Scientist: This site mixes exposed strand backbone, greasy patches and glycine-rich helix, with charges scattered among them. How does a minibinder satisfy all of these on a PfkB family carbohydrate kinase from Desulfosarcina?

The target: MKESQLQTESEILGFCEQIHSRGISYVLVSRGKAGLLLSSVEQRIKAVAPPVEVDSTVGAGDSVVGGFVLGHSRGKDLADCMRLACAAGTATAQTPGTGLCHRADVEAILPRVDLSKV

The starting binder: LPFYLLVIRKDIKELSEKEAFKVARRRNRKFYKKIKGIKIKSKEVKKEIREVIKELYEEAKEKNEPIVIEQSKGDRELANLIEKILIEVIKQ

Structure prediction before any mutation:
């Protein structure tokens, strides 16, 4: 299914560069079906979840943020933080209604998250 | 996944699993309630959006929490405006 119109990866990275120059360490952007993009001064990481049956996207953003922040606060590297963020958001998106992700779902999705560098 | 922007300052304090998810939910809902449905048809509306984003940034900075900005799905014009405002507001 085609999204209406999305910012290009180049436009997003340009924005992130300006934000980093202002002292911000990390910018995490969700691009719908295209997955997550993390930008830092040194690294740019993309995370794409496996295809899942989407029930509702309510709370998925909360789960992405929660997953990233949890990993980061525990000292995990950025790749692991992105894997957790992507898995948590995906788990919530497949959860019926307004429910948030369940631990078992997150754990099942984690190894299936595709990471790549930009 | 929804379209959103997460901006993280340099250091994030250690948080419990529950606290990490509550931070994200609290910030996202506040932005959503204040910006949802706003049409950017005038300078007054753009000014209002700017003040909301500034308030969210200053509050997150004071609490040493990440900034969470949910962008409208498929609304490129609003997304570009929010990014421009963030660049202006986040001046150190």
């Amino acid at each position: 299914m085609k999204e209406s119109q999305l910012q290009t990866e180049s436009e997003i990275l340009g924005f992130c560069e300006q934000i980093h120059s202002r002292g911000i360490s990390y910018v995490l952007v969700s691009r719908g079906k295209a997955g997550l993009l993390l930008s830092s001064v040194e690294q740019r990481i993309k995370a794409v979840a496996p295809p899942v049956e989407v029930d509702s996207t309510v709370g998925a953003g909360d789960s992405v943020v929660g997953g990233f922040v949890l990993g980061h606060s525990r000292g995990k590297d950025l790749a692991d933080c992105m894997r957790l963020a992507c898995a948590a958001g995906t788990a919530t998106a497949q959860t019926p209604g307004t429910g948030l992700c369940h631990r078992a779902d997150v754990e099942a999705i984690l190894p299936r998250v595709d990471l790549s560098k930009v | 996944l929804p379209f959103y922007l997460l901006v993280i300052r340099k250091d994030i304090k250690e948080l419990s699993e529950k606290e990490a998810f509550k931070v994200a939910r609290r910030r996202n809902r506040k932005f959503y309630k204040k910006i949802k449905g706003i049409k950017i048809k005038s300078k007054e509306v753009k000014k209002e959006i700017r003040e909301v984003i500034k308030e969210l940034y200053e509050e997150a900075k004071e609490k040493n929490e990440p900034i969470v900005i949910e962008q409208s799905k498929g609304d490129r014009e609003l997304a570009n405006l929010i990014e421009k405002i963030l660049i202006e507001v986040i001046k150190q």

Colleague: Every structure and outcome here is predicted, and no binding has been measured. The binder starts with its first strand paired to target residues S25 to S30, and a helix on either side.

Scientist: What happens in the first trial, with binder changes L15Y and I67F?

Colleague: It ranks higher and becomes the current lead. L15 only grazes the target, whereas Y15 rests on target V69 and hydrogen-bonds to the backbone of R74. Position 67 makes no lasting contact either way, so tyrosine is the likelier contributor, though it isn't tested alone.

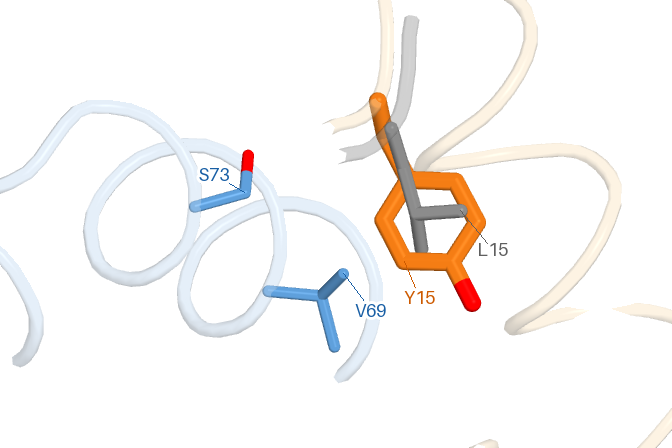
L15Y near target V69 and S73, with the old side chain gray, the new one orange and target residues blue. The close-ups each come from a single predicted structure, whose polar contacts are dashed; the discussion ignores those that don't recur across predictions.

Scientist: And P2S with F3I?

Colleague: The ranking is about level, so the lead stays. Binder S2 brushes target S30, and I3 trades phenylalanine's packing on S30 for a backbone hydrogen bond, perhaps an even exchange.

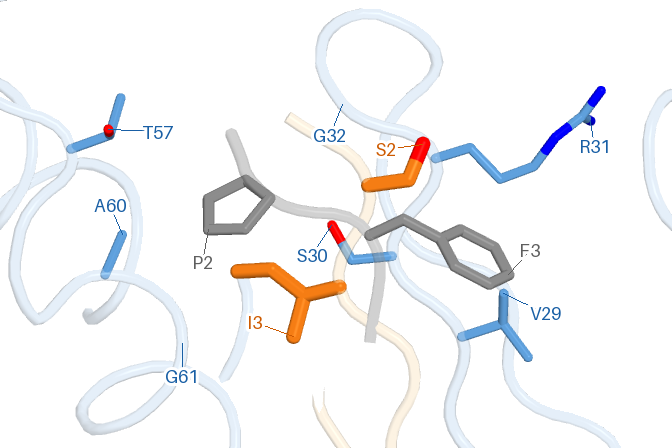
P2S and F3I beside target V29, S30, R31 and G32.

Scientist: What about L1F, A20L and L86M?

Colleague: That ranks far lower, with no reliable bound arrangement. In the lead, binder L1 is peripheral, A20 sits against target L70 and L86 against F15. Leucine may crowd the alanine's spot, but any of the changes could be responsible.

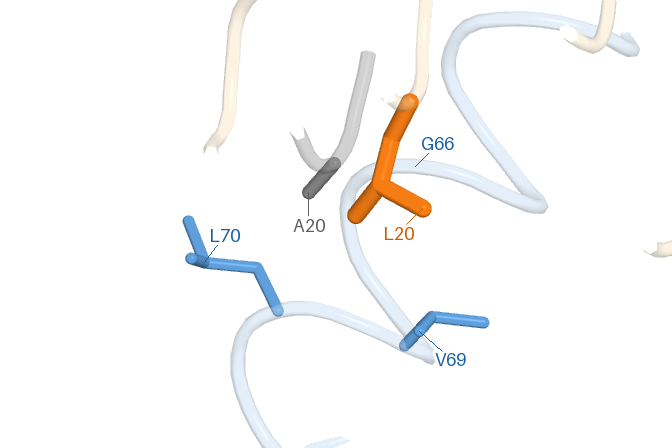
A20L with target G66, V69 and L70.

Scientist: How do Y4F, K10G and F21L fare?

Colleague: Predicted affinity is lower. Binder F4 keeps its backbone bond to target S30 and adds packing, while G10 bonds to the S25 backbone. But L21 gives up the ring's contacts with target S63, G66, A88 and C101 for D62 and L100, which may outweigh those gains.

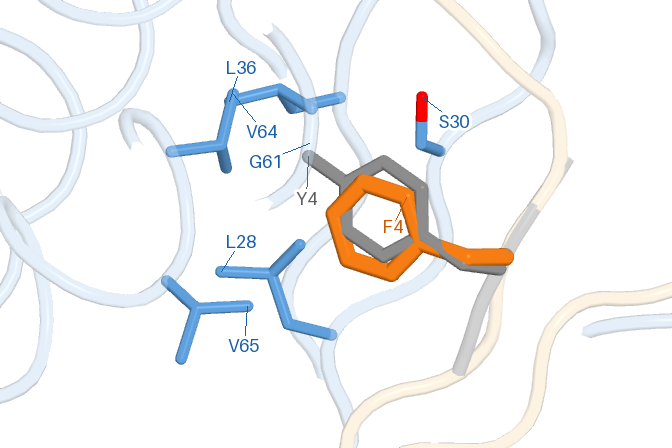
Y4F among target L28, S30, G61, V64 and V65.

Scientist: Suppose the trial is A20E, R76Q and K91Y?

Colleague: It ranks far lower, and its placement is uncertain. Binder R76 and K91 hardly reach the target in the lead, whereas A20 packs against target L70. Both replacements of A20 accompany steep drops, suggesting little room there, though neither is isolated.

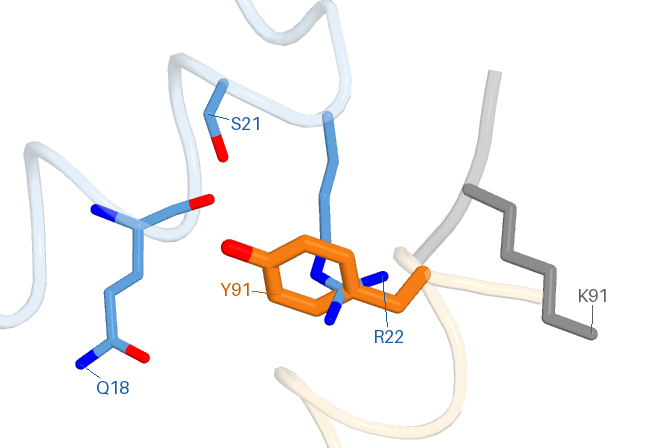
K91Y near target Q18, S21 and R22, with the variant overlaid on the earlier design's pose.

Scientist: Then E83S and I90V?

Colleague: This pair ranks higher and is carried forward. Binder S83 keeps contact with target L6 and adds F15, while V90 still touches I19 and I24. Removing a charge beside that greasy patch may help, as may trimming bulk.

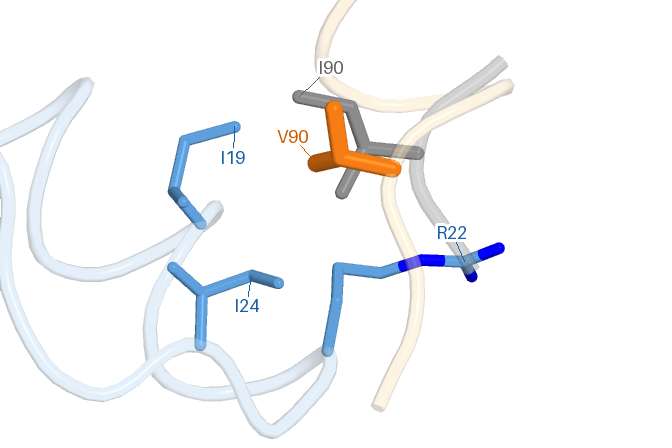
I90V beside target I19, R22 and I24.

Scientist: What do F21Y and E88L do?

Colleague: Predicted affinity is essentially unchanged, and neither is kept. Binder Y21 preserves the ring's contacts and adds target G67. L88 gains a backbone hydrogen bond to target R22, without evident benefit.

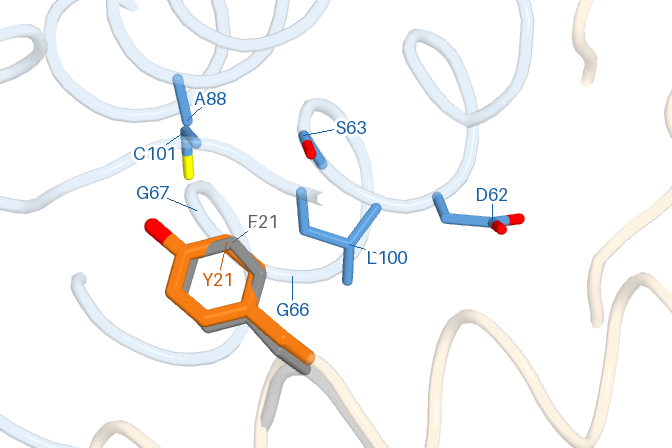
F21Y among target S63, G66, G67, A88 and C101.

Scientist: And P2L with F21N?

Colleague: The design ranks far lower, with no trustworthy pose. In the lead, binder P2 touches target T57 and F21 covers S63, G66, A88 and C101. Small, polar asparagine probably cannot replace that ring, although P2L may contribute.

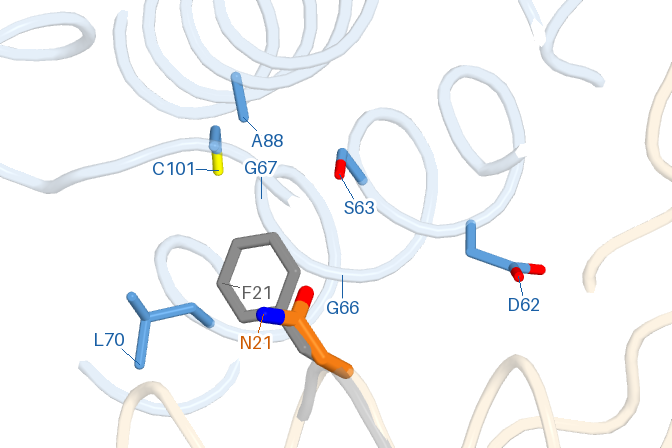
F21N with target S63, G66, A88 and C101.

Scientist: How about V7I and K91E?

Colleague: They rank about the same, leaving the lead in place. Binder I7 meets target I24 as valine does. Position 91 only skims target R22 and I24, which may be why reversing its charge matters little.

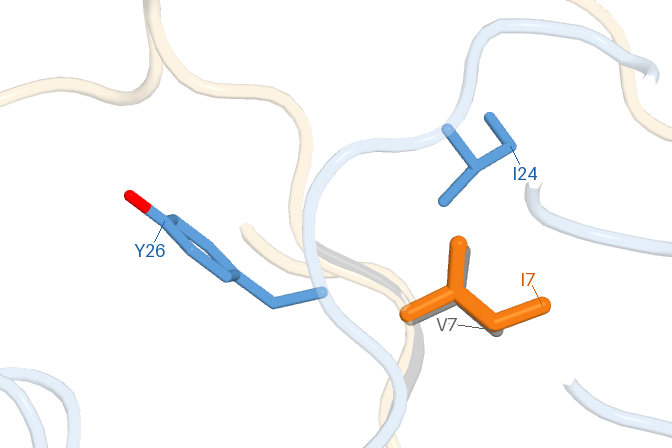
V7I next to target I24 and Y26.

Scientist: What comes of R25F and V90W?

Colleague: Predicted affinity is much lower. Binder F25 still touches target D62 but loses L100 and cannot complement the acid's charge. W90 leaves target I24 for R22. Binder Y4 also loses its backbone bond to target S30, so the extra bulk may disturb the strand pairing.

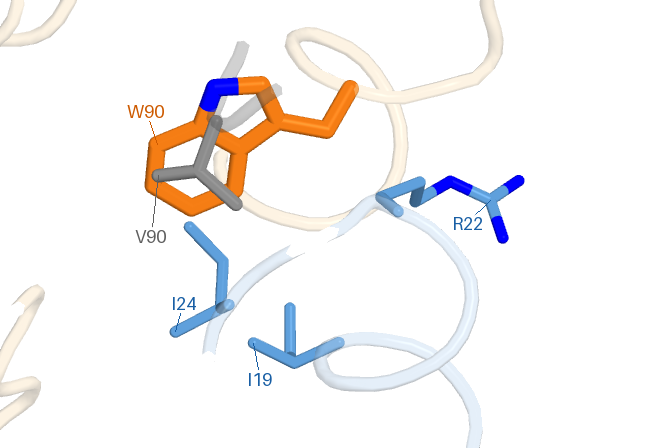
V90W near target I19, R22 and I24, with the old binder overlaid on the new pose.

Scientist: And L6K, S83W and I87L?

Colleague: That trial ranks lower. Binder K6 keeps its backbone bond to target L28 but loses packing on L28 and F68. W83 retains serine's partners, and L87 adds target I19 and R22. Lysine's charge on a hydrophobic surface seems the likeliest cost.

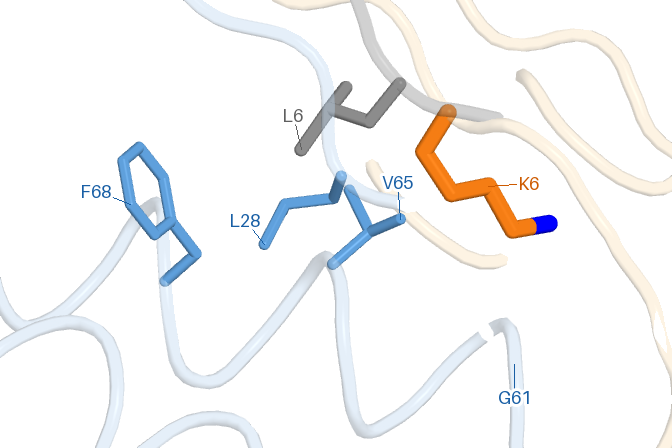
L6K among target L28, G61, V65 and F68.

Scientist: What of F3G, Y15R and Q71L?

Colleague: Again, predicted affinity is lower. Binder G3 loses the ring's packing on target L6 and V29. R15 keeps a backbone bond to target S73 but no longer rests on V69, and L71 adds only a glancing contact. Lost aromatic packing could explain it.

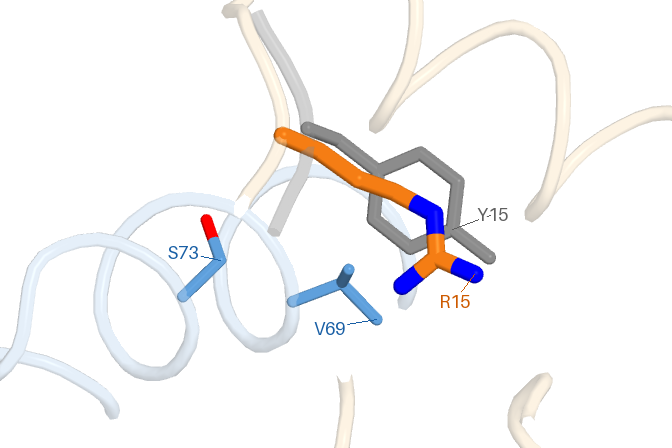
Y15R beside target V69 and S73.

Scientist: How does E17K with A24K turn out?

Colleague: It ranks far lower, and the prediction finds no dependable pose. In the lead, binder E17 forms a salt bridge with target R103, and A24 nestles against D62 and V65. One lysine could repel R103, and the other could be too long.

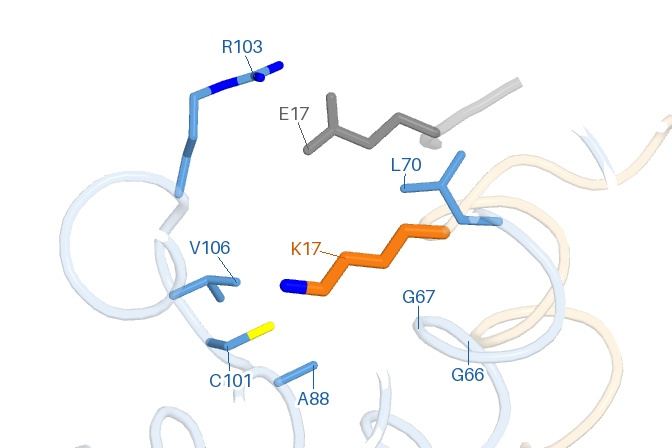
E17K near target L70 and R103, with the variant overlaid on the earlier design's pose.

Scientist: And R9L, K61L and S72E?

Colleague: This ranks higher and becomes the current lead. Binder R9 hardly engages the target, whereas L9 pairs with the backbone of S25 and Y26 and packs on Y26 and F68. L61 newly reaches target I24, and position 72 still has no steady contact. The pose shifts, with the binder's strand sliding by one residue so that L5 bonds to target S30. Exchanging charges for leucines plausibly favors this alignment.

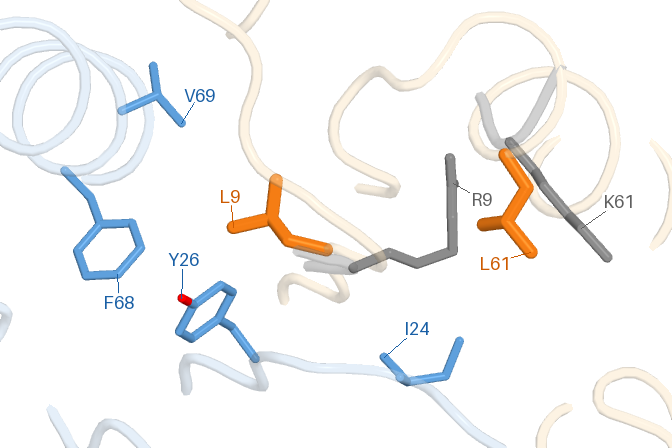
R9L and K61L with target I24, Y26 and F68, the old binder overlaid on the new pose.

Scientist: What about K10E, R25Y and L61I?

Colleague: Predicted affinity is far lower. Binder E10 loses the backbone bond to target S25, as does L9, and I61 loses target I24. Y25 still touches target D62, but without arginine's positive charge. A frayed strand pairing and the lost charge may both matter.

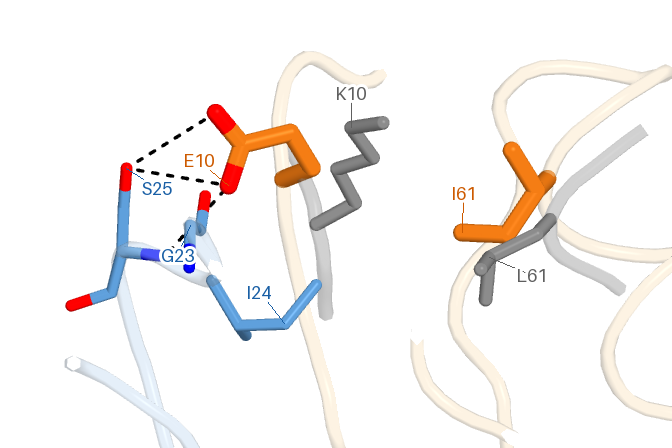
K10E and L61I near target G23, I24 and S25.

Scientist: And F3Y, L9A and Q92N?

Colleague: They rank lower. Binder A9 keeps the backbone pairing but loses packing on target Y26 and F68, suggesting that the side chain matters too. Y3 leaves target L6, and binder Y4 loses its bond to target S30. N92 gains a backbone bond to target R22, apparently too little to compensate.

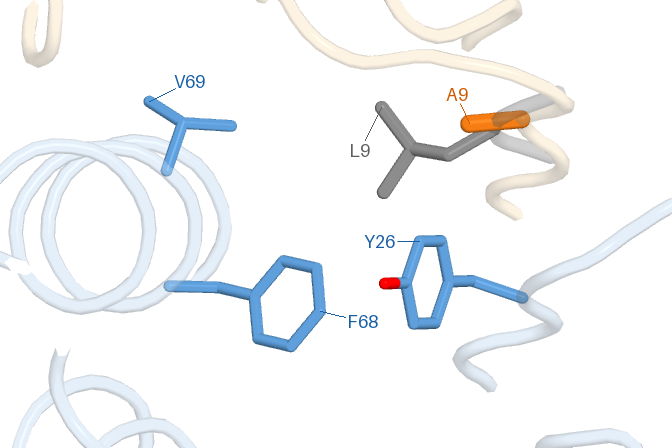
L9A beside target Y26, F68 and V69.

Scientist: Which design is best overall?

Colleague: The one carrying R9L, L15Y, K61L, I67F, S72E, E83S and I90V. It ranks far higher than the start, with a confidently predicted interface.

Its sequence: LPFYLLVILKDIKEYSEKEAFKVARRRNRKFYKKIKGIKIKSKEVKKEIREVIKELYEEALEKNEPFVIEQEKGDRELANLISKILIEVVKQ

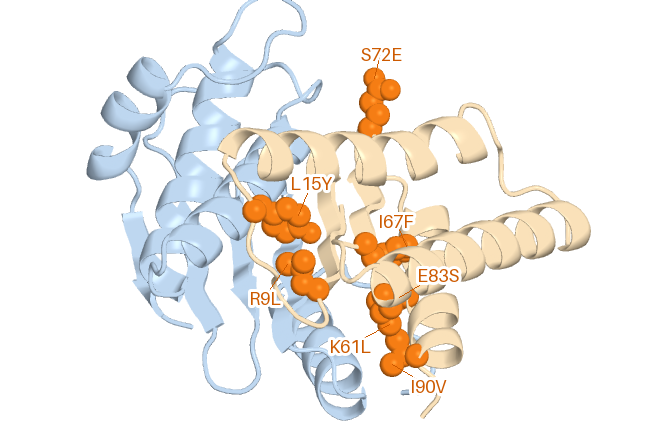
The final complex, with the target pale blue, the binder pale orange and side chains differing from the start as orange spheres.

Scientist: So what does this target want from a binder?

Colleague: The predictions favor a strand paired with target S25 to S30, carrying hydrophobic side chains: binder L5 on target V64, L6 on F15, V7 on L28, and L9 on Y26 and F68. Binder L61 covers target I24, while L86, I87 and a compact V90 cover F15 and I19.

On the other flank, they favor binder Y15 on target V69, phenylalanine or tyrosine at binder 21 against G66, and alanines at binder 20 and 24. Charges suit opposite partners, with binder E17 near target R103 and R25 near D62.

Most of this is inferred from grouped changes, but the predictions argue against enlarging those alanines, a bulky ring at binder 90, losing the ring at 21, replacing R25 with an aromatic, or putting charge on the strand's greasy contacts.